# Substitutions in a nanobody against muconolactone delta-isomerase

The target is muconolactone delta-isomerase from Nocardiaceae.

Target sequence: MKFLVTGTFVPEADHETHMDAERRRVRELKEQGVLEQAFRRADRTGAYLIVDAPSITDVEKAIATLPFVETGIMEADIEEIESLDFIWAS

Starting nanobody, numbered sequentially like the target: EVQLVESGGGLVQPGGSLRLSCTASGMPVSGRIVGWYRQAPGNQRELAATIFIAGRTEYADSVKGRFTISRDKNTVYLQMNSLKPEDTAVYYCHLARYIDIDDYYDYWGQGTQVTVSS

The two are predicted to dock like this:
């Protein structure tokens, strides 16, 4: 199943302090096949993650390990999504 | 040091209500999976309610529709309505801090007694 995770920094978040740890953990999730793709908002207020997981509970467990979520400086929302690639596939 | 302190337990008549609170120090609850467990005498500790990082909630069938879990930054709450004698138990606040997808630490409060009796 595929999920969109939307992260938004809380007001006055000190994300610079946690950035190296965040990037390291994001890399690990990518290597584990959990994270399919990651995007940062151009205004730097948050991020979008495309997650491949068997259930929403598994998504919750994965994002719980992200330093921005663990430290409470980023709030997350999770939405199940489906690919529309069938529109242009053959 | 992470500490969880429960409050709000007590003696209540059947059909009554109680609101439990659990205050966390040392880390926020908003970045965690938190919940309430209960243990009646002679029984194993069982899950009553969980609130997840994105705000999704899950309840044991025995309390669904009667209990409501909620939270703010440092406190998790359990609103218990329509209480029954079978809800008599020690209620424990629980916080899971995940360090990997399959690996986490448990943190427990000391518990607060809820007694439902006429």
């Amino acid at each position: 199943m595929k999920f969109l995770v939307t992260g938004t920094f809380v007001p006055e978040a000190d994300h610079e302090t946690h950035m190296d740890a965040e990037r390291r953990r994001v890399r690990e999730l990518k290597e584990q096949g959990v994270l399919e793709q990651a995007f940062r908002r151009a205004d730097r207020t948050g991020a979008y993650l495309i997650v491949d997981a068997p259930s929403i509970t598994d998504v919750e467990k994965a994002i719980a390990t992200l330093p921005f979520v663990e430290t409470g400086i980023m709030e997350a929302d999770i939405e199940e999504i489906e690919s529309l690639d069938f529109i242009w596939a053959s | 040091e992470v500490q969880l302190v429960e409050s709000g337990g007590g003696l209540v008549q059947p059909g009554g209500s109680l609101r439990l609170s659990c205050t966390a120090s040392g880390m926020p609850v908003s970045g965690r999976i938190v919940g309430w467990y209960r243990q009646a005498p002679g029984n194993q500790r069982e899950l009553a309610a969980t609130i997840f990082i994105a705000g999704r909630t899950e309840y044991a069938d025995s309390v669904k529709g009667r209990f409501t879990i909620s939270r703010d930054k440092n406190t998790v709450y359990l609103q218990m309505n329509s209480l029954k004698p079978e809800d008599t138990a020690v209620y424990y606040c629980h916080l899971a801090r995940y360090i990997d997808i399959d690996d986490y630490y448990d943190y427990w409060g000391q518990g607060t007694q809820v007694t439902v009796s006429s």

All structures and binding effects described here are computed predictions, not laboratory measurements.

## The loops facing Glu60 and Glu70

The first mutant is Arg32Leu/Arg56Lys. The binder's Arg32, in CDR1, lies against target Glu70 and hydrogen bonds to its backbone, while Arg56, in CDR2, rests on target Ile56 and hydrogen bonds to Thr57. Predicted affinity is lower than for the start, and no reliable complex emerges. Leucine has no side-chain hydrogen-bond donor and lysine has fewer than arginine, so either could be responsible.

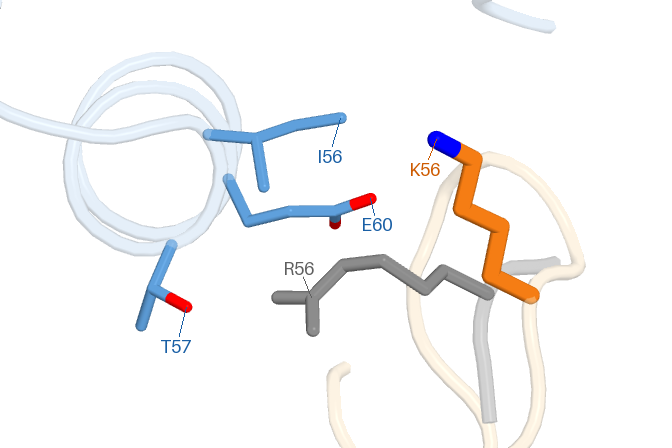
Arg56Lys beside target Ile56, Thr57 and Glu60, with the old side chain gray, the new one orange and target residues blue. Dashes in these pictures mark polar contacts in a single prediction; a bond that most other predictions lack is treated as absent in the text.

Arg97Gly removes a CDR3 side chain that forms a salt bridge with target Glu70. The mutant falls far behind in the prediction and cannot be placed with confidence. Both the charge pair and the added flexibility of glycine may matter.

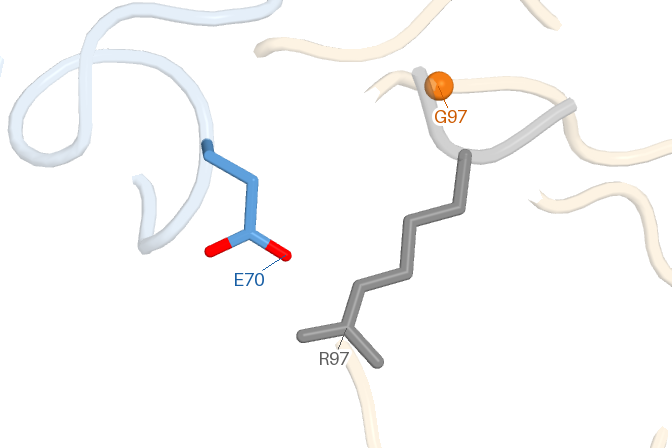
Arg97Gly and target Glu70.

Pro28His/Tyr98Asn/Asp100Asn spans two loops. Pro28 in CDR1 grazes target residues 70 to 72; in CDR3, Tyr98 lies against target Lys61 and Ala64, and Asp100 pairs with target Arg25. This is a much poorer predicted binder, with no dependable binding mode. Loop rigidity, packing and charge all change together, leaving the cause open.

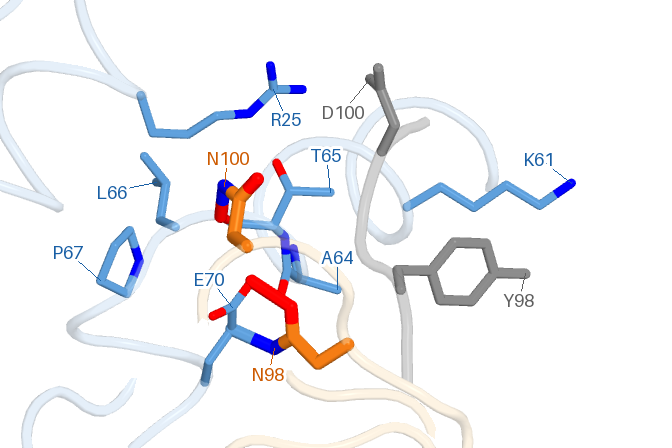
Tyr98Asn and Asp100Asn among target residues including Arg25, Lys61 and Ala64.

Arg32Asp/Arg56Tyr replaces the arginines that hydrogen bond to target Glu70 and Thr57. It is far inferior by the score, and its position is uncertain. Two positive charges leave an acidic surface and a carboxylate arrives near Glu70, so repulsion is plausible.

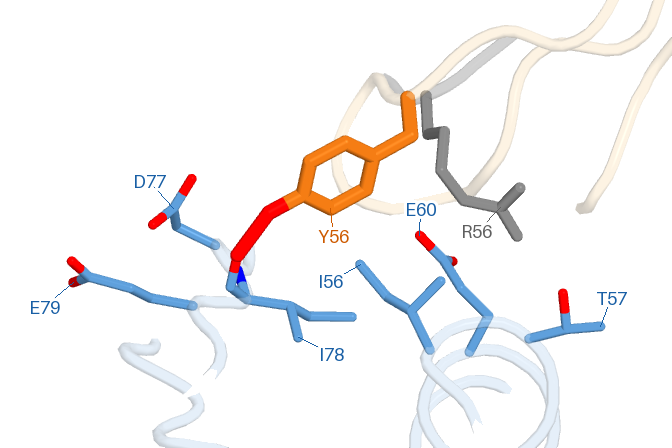
Arg56Tyr near target Ile56, Thr57, Glu60 and Asp77 to Glu79.

Phe52Val shortens a CDR2 side chain whose ring rests on target Glu60. Predicted affinity is much lower, with no convincing complex. Valine probably cannot cover the helix surface as a broad ring does.

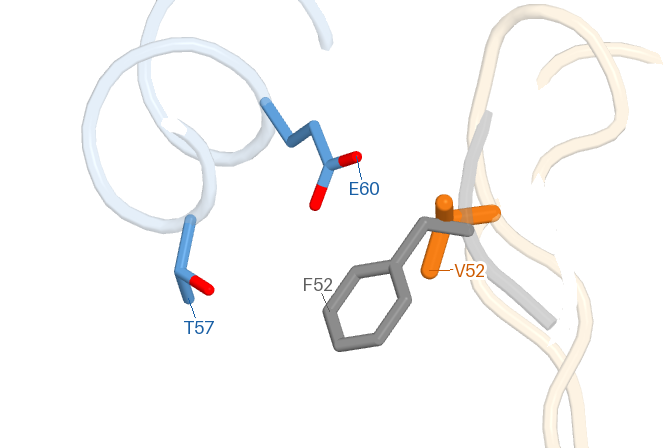
Phe52Val beside target Thr57 and Glu60.

## CDR2 and CDR3 along the target helices

Arg56Leu/Asp100Asn alters the binder's contacts with target Ile56 and Thr57 and its salt bridge to Arg25. It comes out ahead in the prediction and becomes the current lead. Leu56 only brushes the target, Asn100 hydrogen bonds to Arg25, and the binder's Ile33 and Phe52 gain contact with target Lys61 and Thr57, respectively. An amide may keep the link to Arg25 while sparing an acidic target another negative charge, though neither substitution is tested alone.

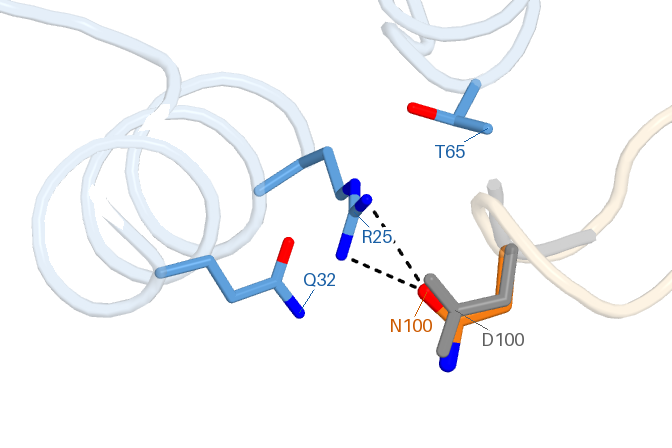
Asp100Asn with target Arg25, Gln32 and Thr65.

Ile99Lys changes a CDR3 residue that hardly reaches target Thr65. The mutant is inferior to the current lead by the score. Lysine makes the same marginal contact, so the interface does not explain the loss.

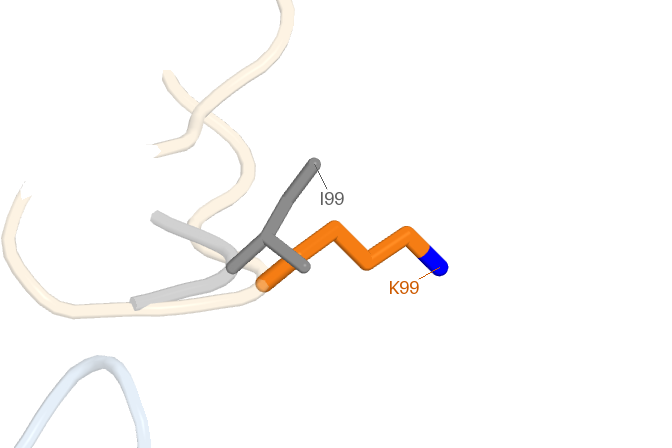
Ile99Lys, with no target residue near enough to be drawn.

In Leu56Asn/Asn100Thr, the outgoing leucine skims target Ile56, Thr57 and Glu60, and the outgoing asparagine hydrogen bonds to Arg25. Predicted affinity is lower, and the docking is unreliable. Threonine may be too short to reach Arg25, or Asn56 may offer Ile56 too little nonpolar surface.

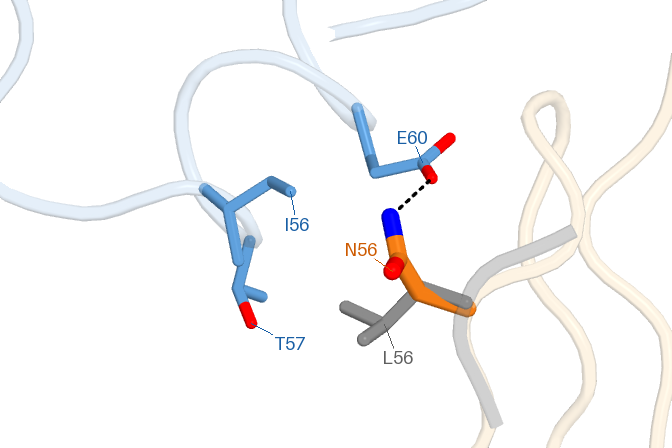
Leu56Asn near target Ile56, Thr57 and Glu60.

Phe52Tyr/Ala54Ser/Ile101Val makes three modest changes. Phe52 covers target Thr57 and Glu60. Ala54 hydrogen bonds through its backbone to Glu60 and lies against the target strand at Asp77 and Ile78. Ile101, in CDR3, has only glancing contacts, including target Leu29 and Thr65. The mutant is a better predicted binder and takes over as the current lead.

Tyr52 keeps the ring's contacts, and Val101 settles against target Ala62. Ser54 retains the backbone bond and the contact with Ile78 while adding a side-chain hydrogen bond to Glu60. A small hydroxyl donor suits a carboxylate, making this an attractive explanation, but all three substitutions share the result.

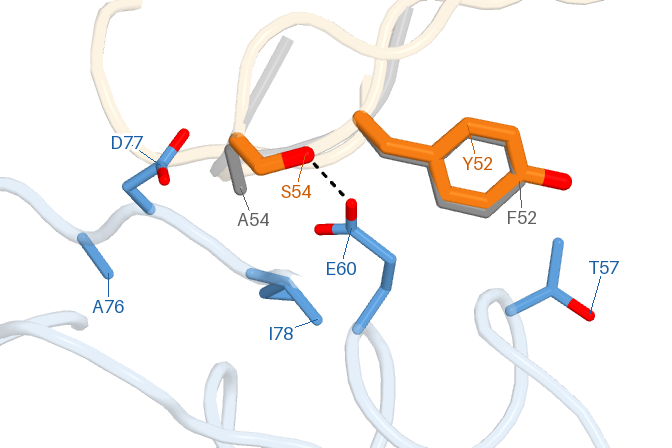
Ala54Ser and Phe52Tyr with target Thr57, Glu60 and Ala76 to Ile78.

## CDR1 and its neighbors in the other loops

Ile33Ala/Tyr52Phe trims two side chains: Ile33 in CDR1 contacts target Glu60 and Lys61, and Tyr52 contacts Thr57 and Glu60. The mutant lands far behind in the prediction, without a trustworthy complex. Since Phe52 served in earlier leads, suspicion falls mainly on the lost bulk of Ile33.

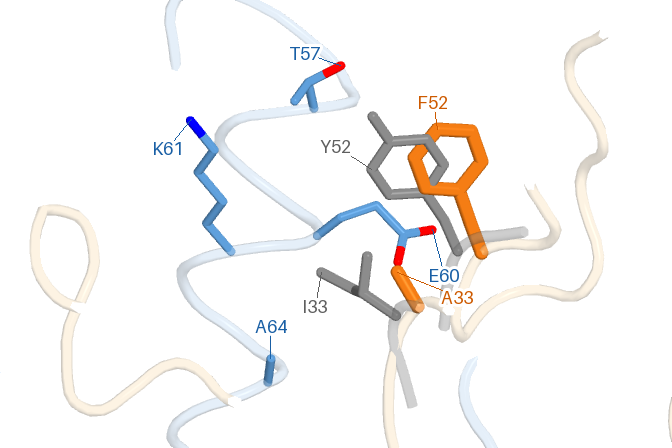
Tyr52Phe and Ile33Ala near target Thr57, Glu60, Lys61 and Ala64.

Arg32Tyr changes only the residue that lies on target Glu70 and bonds to its backbone. Predicted affinity is far lower, and the model finds no secure placement. A bulky, neutral phenol seems a poor match for this acidic spot.

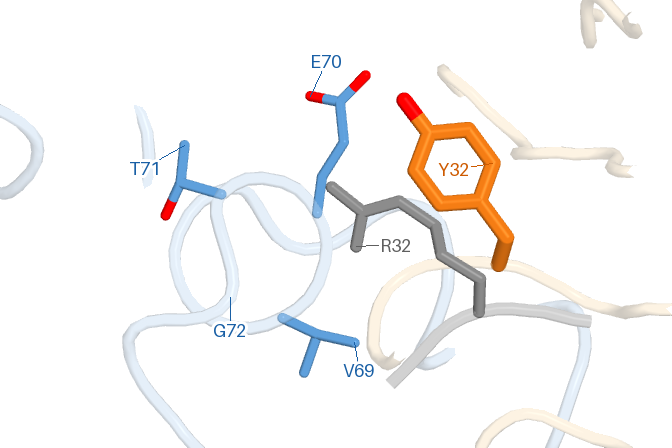
Arg32Tyr laid onto the current lead's pose, beside target Val69 to Gly72.

Gly31Asn/Tyr52Lys replaces a CDR1 glycine that just meets target Val69 and the ring over Thr57 and Glu60. It is much inferior by the score, with an unresolved binding mode. Lysine might be expected to suit Glu60, but ring shape may matter more than charge; losing glycine could also strain CDR1.

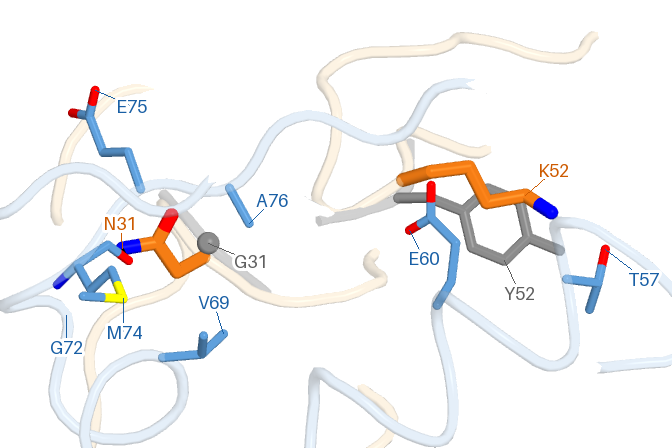
Gly31Asn and Tyr52Lys among target residues including Thr57, Glu60 and Val69.

Tyr52Gly/Tyr98Ser/Asn100Leu affects the rings against target Thr57, Glu60, Lys61 and Ala64, along with the hydrogen bond to Arg25. The result is a far poorer predicted binder that cannot be reliably docked. Much packing surface and a polar partner disappear at once, so no single loss can be blamed.

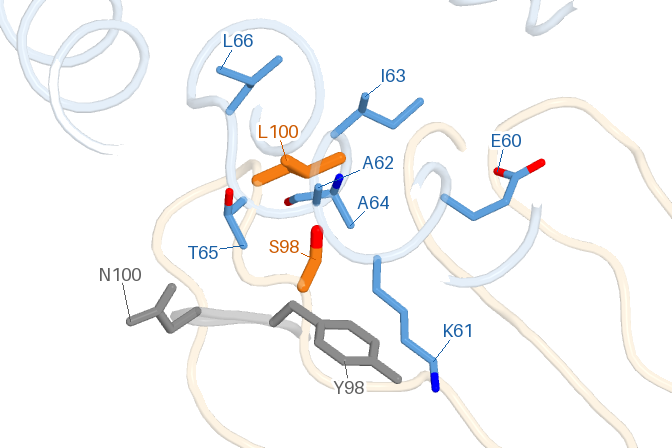
Asn100Leu and Tyr98Ser laid onto the current lead's pose, along target Glu60 to Leu66.

## The side chains around Lys61 and Glu70

Leu56Arg/Val101Ile restores two starting residues. In the current lead, Leu56 rests on target Ile56 and Val101 on Ala62. Predicted affinity is higher, and both substitutions carry forward. Arg56 keeps the Ile56 contact, regains its hydrogen bond to Thr57 and forms a salt bridge with Glu60, while Ile101 reaches both Lys61 and Ala62. Arginine's long stem and charged tip appear well suited to this mixed surface. The result also shows that substitutions within a successful mutant need not each be beneficial.

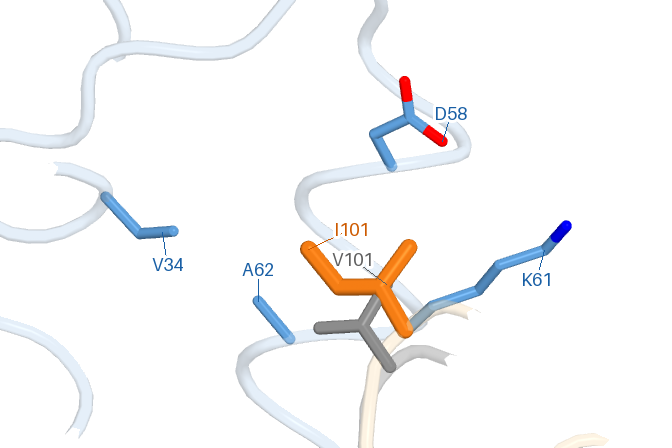
Val101Ile with target Val34, Asp58, Lys61 and Ala62.

Arg32His again replaces the arginine that contacts target Glu70 and bonds to its backbone. The mutant is superior by the score and becomes the current lead. His32 still lies against Glu70, but the hydrogen bond is gone, so the contacts alone do not account for the gain. Perhaps a compact ring with polar nitrogens fits where leucine, aspartate and tyrosine do not.

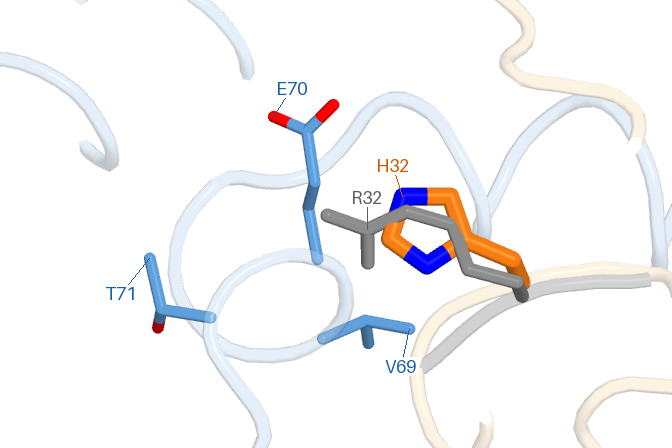
Arg32His beside target Val69, Glu70 and Thr71.

Ile33Ser/Ile99Asp/Asn100Trp changes the packing against target Glu60 and Lys61, a faint contact with Arg25 and Thr65, and the hydrogen bond to Arg25. It comes out far behind in the prediction, with no credible complex. Shrinking residue 33 again accompanies a large loss, although the new charge or the bulky tryptophan could contribute.

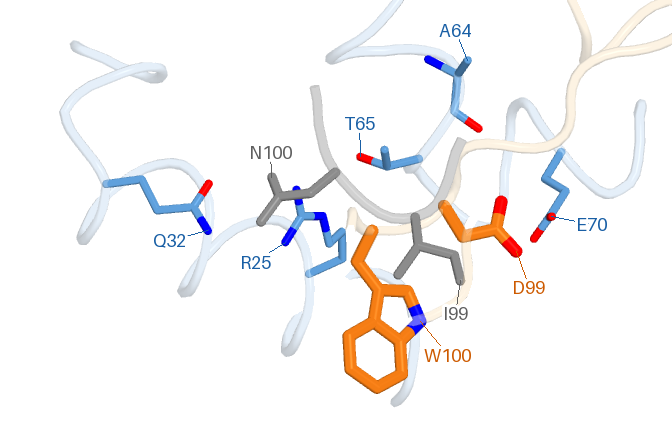
Asn100Trp and Ile99Asp laid onto the current lead's pose, near target residues including Arg25, Gln32 and Thr65.

## The contacts with Thr71 and the Glu60 helix

Pro28Glu/Tyr98Gln replaces a proline resting on target Thr71 and a tyrosine resting on Lys61. Predicted affinity is much lower, and the binder's placement is doubtful. Either a loosened CDR1 or the missing aromatic ring could be at fault.

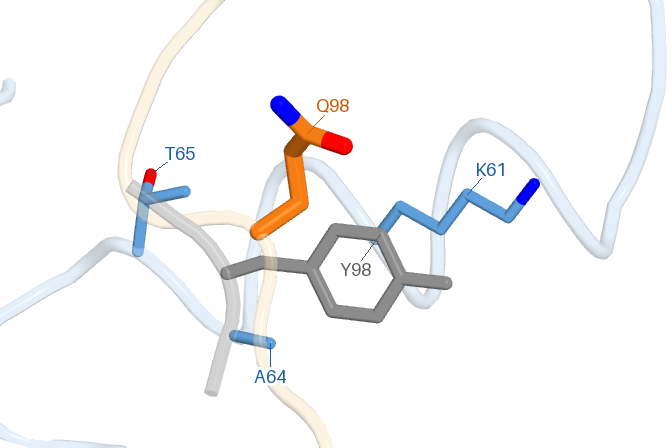
Tyr98Gln laid onto the current lead's pose, with target Lys61, Ala64 and Thr65.

Tyr98Gln alone changes just that ring against target Lys61. It is about level in the prediction, and the current lead keeps Tyr98. Gln98 contacts both Lys61 and Ala64, suggesting that a sufficiently long side chain can replace the ring. The preceding loss therefore points to Pro28Glu, at least in that combination.

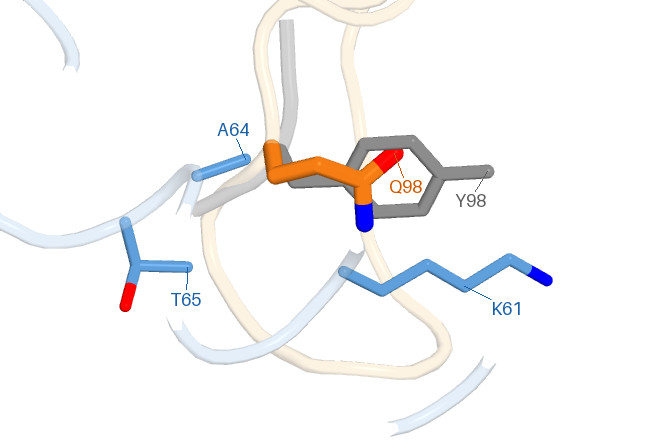
Tyr98Gln beside target Lys61, Ala64 and Thr65.

Pro28Arg/Tyr52Ser alters the proline on target Thr71 and the ring over Thr57 and Glu60. This mutant is far inferior by the score. Arg28 only grazes Thr71 and Gly72. Ser52 touches and hydrogen bonds to Glu60 but leaves Thr57, while the binder also loses Arg56's salt bridge to Glu60 and Ile101's contact with Lys61. One new hydrogen bond apparently cannot offset this wider loosening.

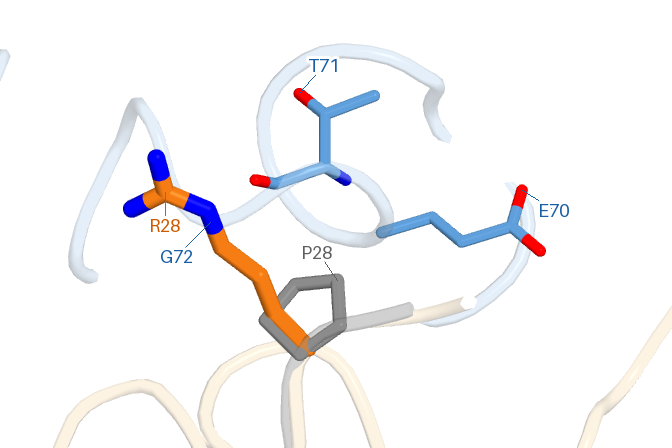
Pro28Arg near target Glu70, Thr71 and Gly72.

## The assembled interface

The best design carries Arg32His/Phe52Tyr/Ala54Ser/Asp100Asn. It is a far better predicted binder than the start, and its interface is modelled with confidence.

Final sequence: EVQLVESGGGLVQPGGSLRLSCTASGMPVSGHIVGWYRQAPGNQRELAATIYISGRTEYADSVKGRFTISRDKNTVYLQMNSLKPEDTAVYYCHLARYINIDDYYDYWGQGTQVTVSS

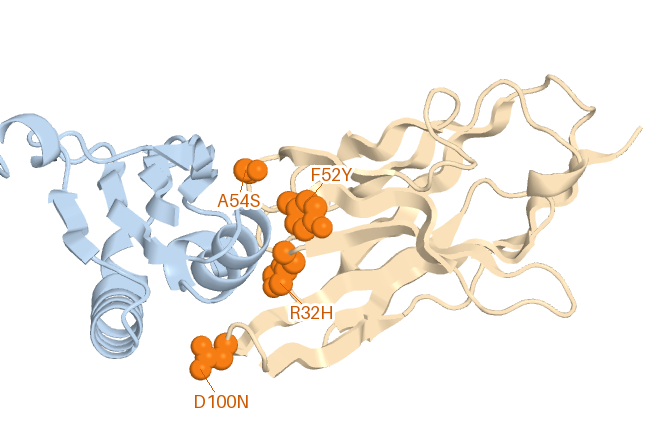
The final complex, with the target pale blue, the binder pale orange and the side chains that differ from the start as orange spheres.

The predictions favor a binder that surrounds target Glu60. In CDR2, this means an aromatic ring at 52, a small hydrogen-bond donor such as Ser54, and Arg56 spanning target Ile56, Thr57 and Glu60. The binder's Ile53, never varied, adds a backbone bond to Glu60 and covers target Ile63, Ala64 and Val69. Along target Lys61 and Ala62, the models favor keeping the nonpolar bulk of Ile33 and Ile101, with tyrosine or glutamine at 98.

At the edges, the favored pattern is Arg97 and His32 against target Glu70, Pro28 against Thr71, and Asn100 facing Arg25. The predictions argue against removing the ring at 52, stripping away Arg97, or putting tyrosine at 32 or lysine at 99. On the weaker evidence of combined substitutions, they also discourage shrinking Ile33, replacing Pro28, placing leucine or aspartate at 32, and setting a bulky nonpolar residue at 100.